# Designing a nanobody against Motilimonas acylphosphatase

Our target is an acylphosphatase from Motilimonas, a member of a family of small enzymes that hydrolyze acyl phosphates. The site we are looking at lies where a helical surface meets neighboring strands.

Here is the target sequence: MAHIGVEVLVSGVVQGVGFRFFTTREAEKLEITGHVSNLADGDVRVEAYGDPANIKTLLAWLEHGPNSAKVAHLVAKEIPFKQVHAFTVE

And here is our starting nanobody: QVQLVESGGGLVQAGDSLRLSCAASGRTSPIAAMAWFRQAPGKEREFVAAIRWSDGSTYYADSVRGRFTISKDNAKNTVNLRMNSLKSEDTAIYYCAATRLKSGGIIERVFLYDYWGQGTQVTVSS

Co-folded model of the target and the binder:
Amino acid sequence: MAHIGVEVLVSGVVQGVGFRFFTTREAEKLEITGHVSNLADGDVRVEAYGDPANIKTLLAWLEHGPNSAKVAHLVAKEIPFKQVHAFTVE
Amino acid sequence: QVQLVESGGGLVQAGDSLRLSCAASGRTSPIAAMAWFRQAPGKEREFVAAIRWSDGSTYYADSVRGRFTISKDNAKNTVNLRMNSLKSEDTAIYYCAATRLKSGGIIERVFLYDYWGQGTQVTVSS
């Protein structure tokens, strides 16, 4: 099965709560590559590449995030697959 | 733990209308979206229409826009697909699908959906 890419924008109380750290851990467990970053508007952006089933699992986790976060809204869209070798914080 | 049952399929003539229904049952978290997909012989399953449960937003494949209408009945956890101006290329097995994920931008993708019905045949003859 071909890997896919998704871009996810996460809104809420999502910065300063360990969101990027825990997202990295979840992505690594799921063999997902890409990155997570804080945006100037307070959102978190996730760029993720991997198997569709694992991407779905990551999306389900992102709807709630770590215990310290309060996810208000999540928007995902498919993006072209890109070969990257790790999941990083940017 | 969600069970989906489609009904309303059948044999019709080109130009006719048909109404499909899908009832969701079972003890589960709220459904976030329901959708219809179809699969013609020798082809991959393709998106037809979806409805987001929270606000009723509807989504249609270009091939059916303007001819098909998806609607929901919150009280019965049911979605309907009204298919007007049917064409022979609409012949397929129609599958109802549901997801609990609130991810709005990928609602047309098969992988988003965890729950699937067994399908109902729609055949449009000329």

We number residues sequentially along each chain, without an antibody numbering scheme. Everything we say about binding comes from computed structures and outcomes, with nothing measured.

The helical side of the site runs from target P52 to E63, and the strands supply I4, V6 and L74 through E78. The nanobody meets them with its CDR3 loop, where all our mutations lie. Each step starts from the best design so far, which we call the template.

## 1. D114E

We begin with D114E, and computed binding goes down. Binder D114 forms a salt bridge with target K56, whereas the mutant cannot be placed reliably. Glutamate keeps the charge, so its extra length may be the problem.

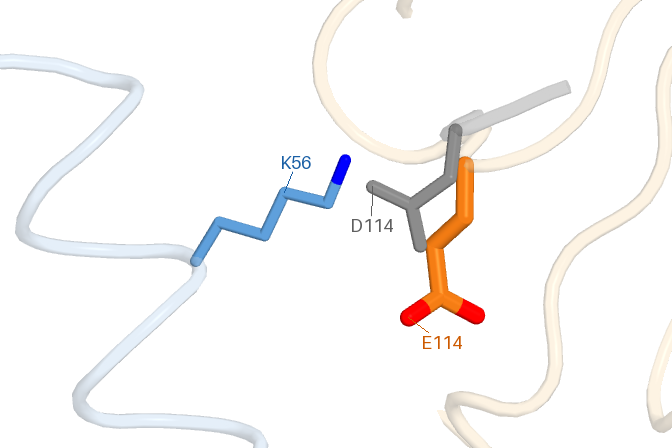
D114E is shown beside target K56, with the old side chain in gray, the new one in orange and the target in blue. Here and below, any dashes link polar atoms that lie close in one sampled model; the discussion ignores those that don't recur across predictions.

## 2. R100H

R100H leaves predicted binding about the same. Arginine and histidine both only graze target E63, which suggests that this side chain contributes little directly. We keep R100.

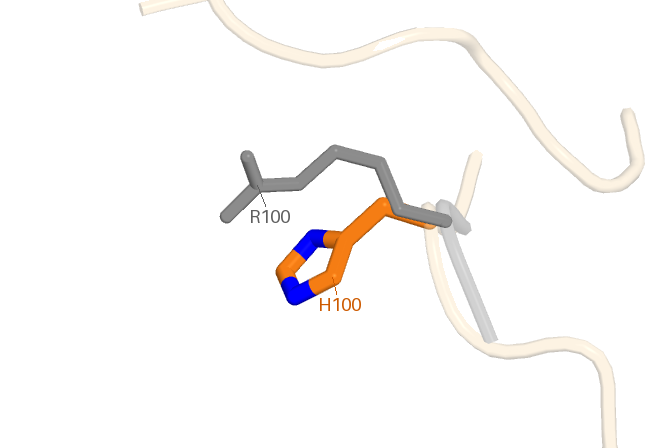
R100H is shown with no target residue near enough to draw.

## 3. G105P and R109I

Together, G105P and R109I bring a large predicted loss. In the template, G105 hydrogen-bonds backbone to backbone with target A76, and R109 forms a salt bridge with target E78. The mutant has no dependable pose, and this pair alone cannot tell us which mutation matters more.

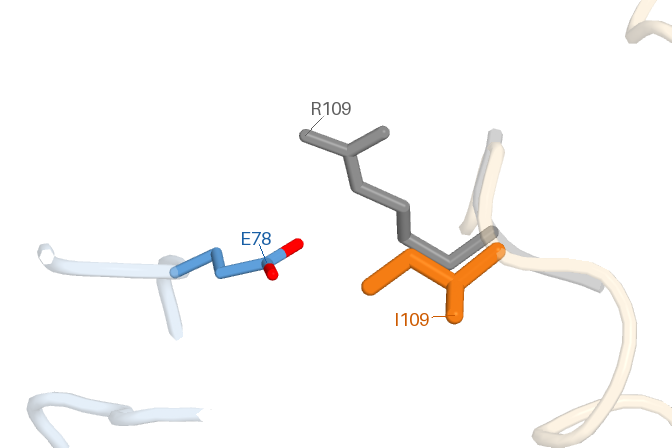
R109I appears near target E78, with the variant laid onto the template's pose.

## 4. R109Y

R109Y is predicted to impair binding. Tyrosine can donate a hydrogen bond, but it has no positive charge to offer target E78. The missing salt bridge is a likely cause, though the new geometry is uncertain.

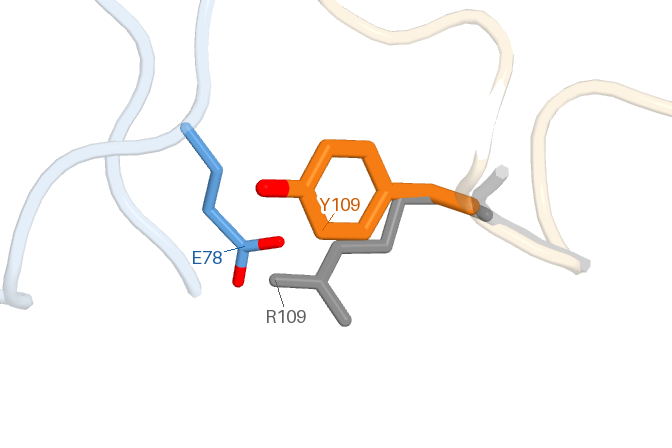
R109Y is shown next to target E78.

## 5. L101N and F111N

With L101N and F111N, computed binding falls sharply. Binder L101 rests against target K56 and A60, while F111 nestles among target I4, P52 and K56. Small, polar asparagines probably cover this largely nonpolar surface poorly, but we have no reliable pose and cannot separate their effects.

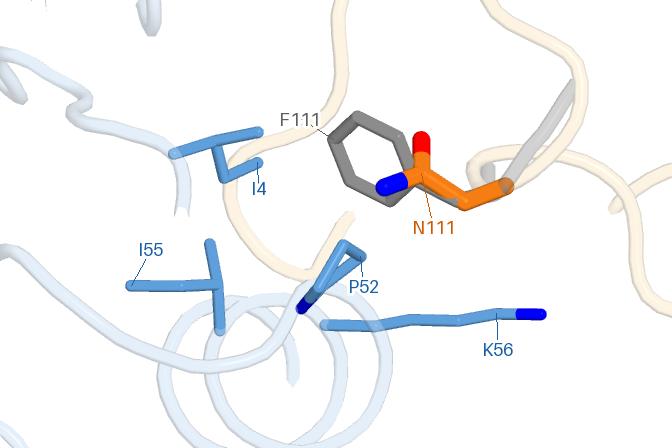
F111N is overlaid on the template's pose beside target I4, P52, I55 and K56.

## 6. G105P

G105P alone gives a predicted loss, milder than it gives with R109I. The mutant's placement is unclear. Proline restricts the backbone and lacks an amide hydrogen, either of which could upset the glycine's pairing with target A76.

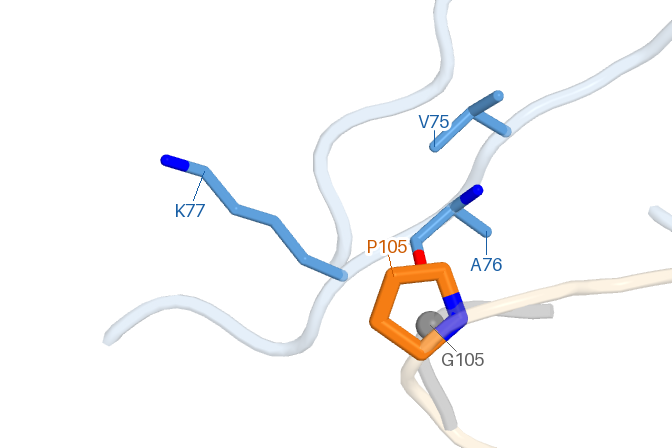
G105P is shown alongside target V75, A76 and K77.

## 7. F111H

F111H is predicted to destabilize the complex greatly. No trustworthy arrangement replaces the phenylalanine's contacts with target I4, P52 and K56. Histidine is aromatic but smaller and more polar, so we infer that this patch needs hydrophobic bulk.

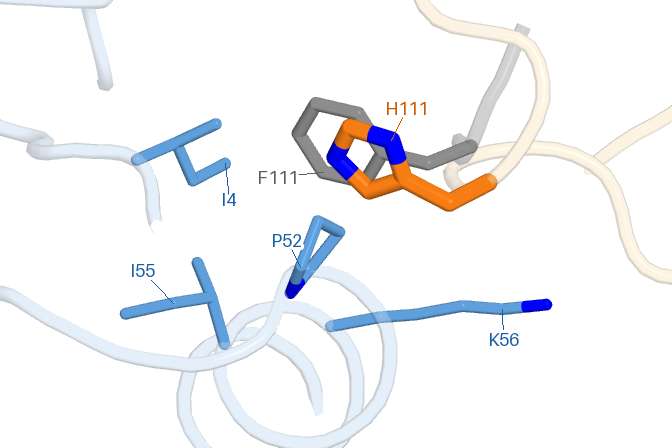
F111H sits among target I4, P52, I55 and K56.

## 8. L101H

Next comes L101H, and computed binding drops. Leucine suits the methyl group of target A60 and the hydrocarbon stem of K56. A flat, polar ring probably fits less well, although its contacts remain unresolved.

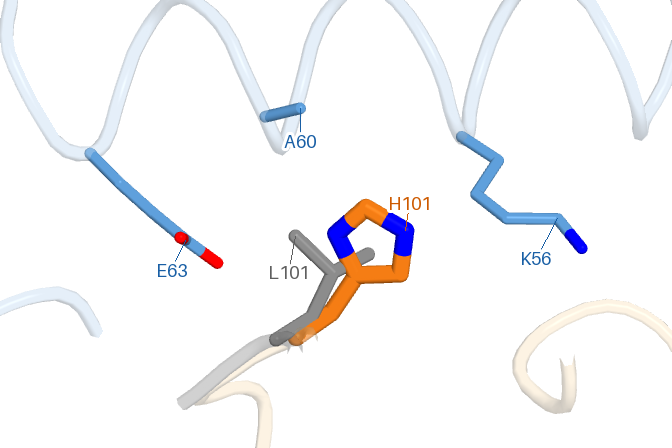
L101H is drawn with target K56, A60 and E63.

## 9. F111W and L112F

F111W with L112F is predicted to improve binding. W111 retains the contacts with target I4, P52 and K56, including its backbone hydrogen bond to K56. It also reaches V6, I55, L59 and E78, and hydrogen-bonds to E78. Tryptophan seems suited to bridging helix and strands, offering a broad nonpolar face and a ring NH.

Binder position 112 only brushes target K56, before and after. The contacts therefore point to W111, though its effect is not isolated. Both mutations enter the template.

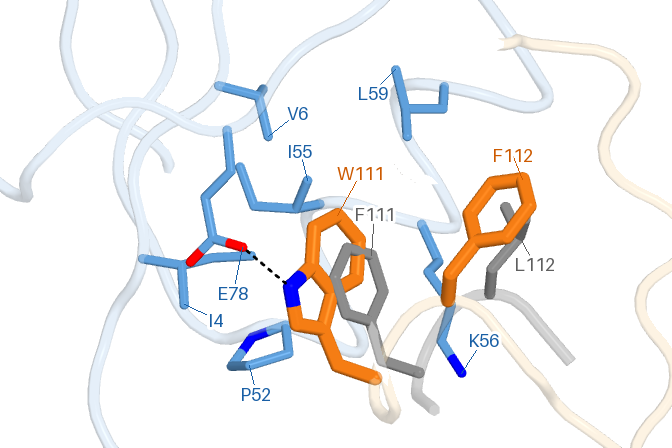
F111W and L112F are shown with target I4, V6, P52, I55, K56, L59 and E78.

## 10. R109W

R109W produces a large predicted loss. The tryptophan lies against target E78 and hydrogen-bonds to it, but the salt bridge is gone. Taken with R109Y, this suggests that a neutral donor cannot stand in for arginine's charge.

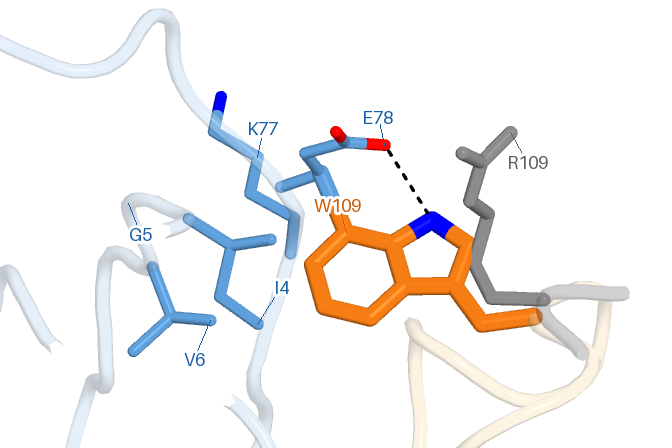
R109W appears with target I4, G5, V6, K77 and E78.

## 11. L101D and G104W

When we combine L101D and G104W, computed binding goes far down. In this template, L101 contacts target K56, L59 and A60, and the G104 backbone pairs with target A76. Burying a charge could be costly, as could crowding the strand, but without a credible pose we cannot say which applies.

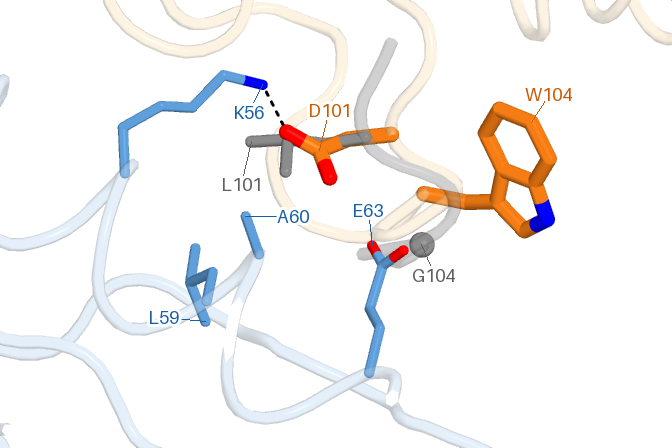
L101D and G104W are shown with target K56, L59, A60 and E63.

## 12. Y113E

Y113E is predicted to impair binding severely. Y113 has only marginal contact with target K56 in this template, and the mutant's position is uncertain, so the contacts do not explain the result. Perhaps the tyrosine supports the loop's shape.

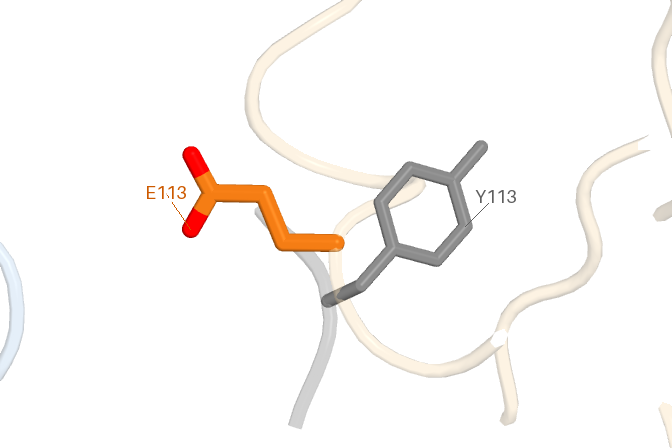
Y113E is shown without target residues, as none lies close enough.

## 13. I106F and F112L

I106F, paired with the reversion F112L, leaves computed binding essentially unchanged. F106 keeps the isoleucine's contacts with target A76, K77 and E78, and adds V6 and L59. Meanwhile, binder W111 loses its packing against V6 and I55 and its hydrogen bond to E78, and position 112 stays peripheral. The rings at 106 and 111 may be competing for space. We keep the template.

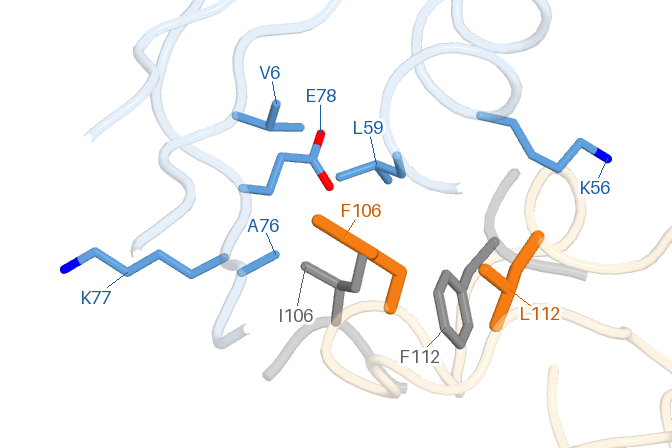
I106F and F112L are drawn with target V6, K56, L59, A76, K77 and E78.

## 14. F112E

With F112E we see a steep predicted loss. F112 scarcely reaches target K56, and the mutant has no reliable placement, so direct contacts offer little explanation. Leucine and phenylalanine are both tolerated here, hinting that the loop itself needs a hydrophobic residue.

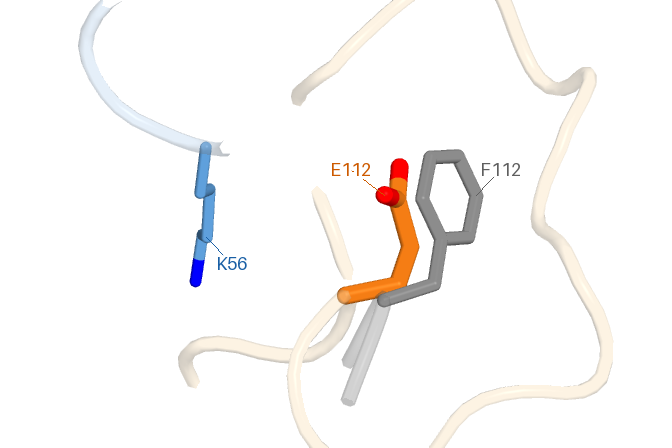
F112E is shown near target K56.

## 15. L101H and W111K

L101H plus W111K is predicted to destabilize the complex strongly. In the template, L101 covers part of the target helix and W111 spans helix and strands, while the mutant's contacts cannot be assigned. L101H is already unfavorable alone in step 8, and replacing a broad ring with a flexible, charged chain plausibly adds to the cost.

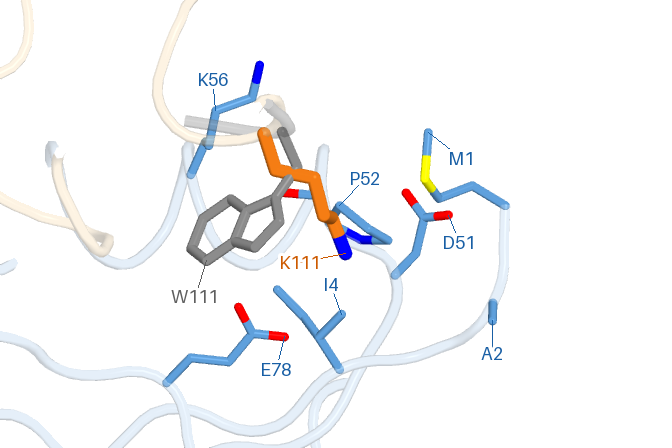
W111K is laid onto the template's pose near target residues including I4, P52, K56 and E78.

## 16. K102Y

K102Y lowers computed binding. K102 leans against target E63 and hydrogen-bonds to it through the binder backbone. Tyrosine gives up these contacts and merely skims target L74. Lysine's charge and flexibility may help hold the loop beside the acidic E63.

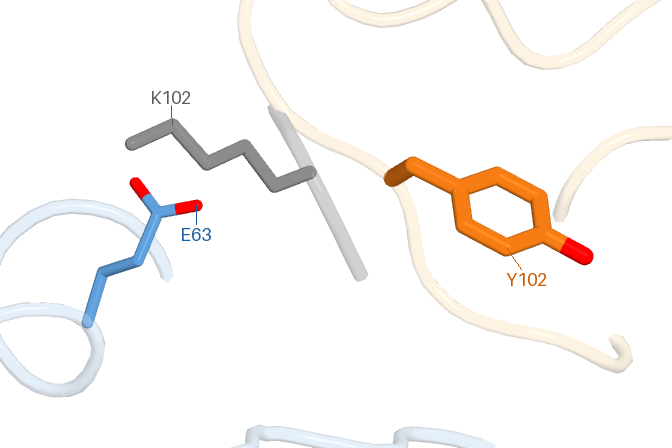
K102Y appears beside target E63.

## 17. G104K

G104K gives a predicted gain. The backbone pairing with target A76 remains and now extends to L74. Binder S103 also settles against L74, while I106 loses contact with target E78. No new salt bridge appears, so the benefit may come from a less flexible backbone lining up with the target strand. K104 joins the template.

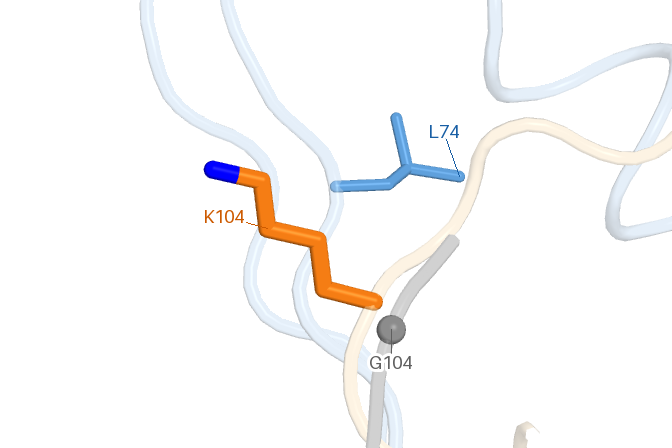
G104K is shown with target L74.

## 18. S103T

With S103T, computed binding rises sharply. Threonine keeps the serine's contact with target L74, adds A76, and hydrogen-bonds to E63 through both backbone and side chain. Elsewhere, binder Y113 regains the backbone hydrogen bond to target K56 seen in the starting design, and K102 loses its packing against E63. The added methyl group plausibly fills space by the strand while orienting the hydroxyl toward the helix. We keep T103.

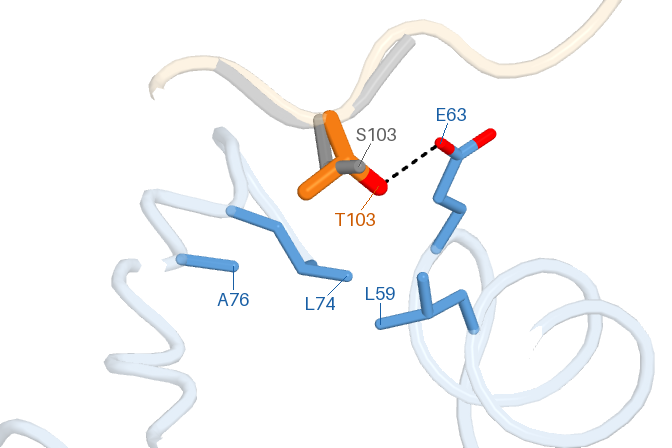
S103T is shown among target L59, E63, L74 and A76.

## What this target wants from a binder

Our best design carries S103T, G104K, F111W and L112F. Its interface is modelled with confidence, and its predicted binding is far better than at the start.

Here is its sequence: QVQLVESGGGLVQAGDSLRLSCAASGRTSPIAAMAWFRQAPGKEREFVAAIRWSDGSTYYADSVRGRFTISKDNAKNTVNLRMNSLKSEDTAIYYCAATRLKTKGIIERVWFYDYWGQGTQVTVSS

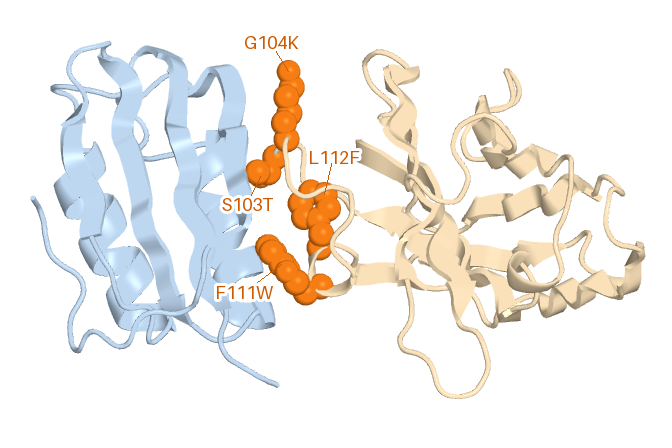
The whole final complex shows the target in pale blue and the binder in pale orange, with side chains that differ from the start as orange spheres.

The predictions favor a hydrophobic center, with binder W111 against target I4, V6, P52, I55, K56 and L59, and binder L101 along the helix. Beside it, they favor a loop that follows the target strand. T103 links target E63 to L74 and A76, the K104 backbone pairs with L74 and A76, and I106 rests on A76 and K77.

Around that center, they favor complementary charges: binder R109 for target E78, the short D114 for target K56, and K102 near target E63.

They argue against polar or charged replacements at binder positions 101 and 111, proline at 105, and the aromatic replacements tried at 102 and 109. They also disfavor glutamate at 112 or 113, a reminder that a side chain with little target contact can still matter.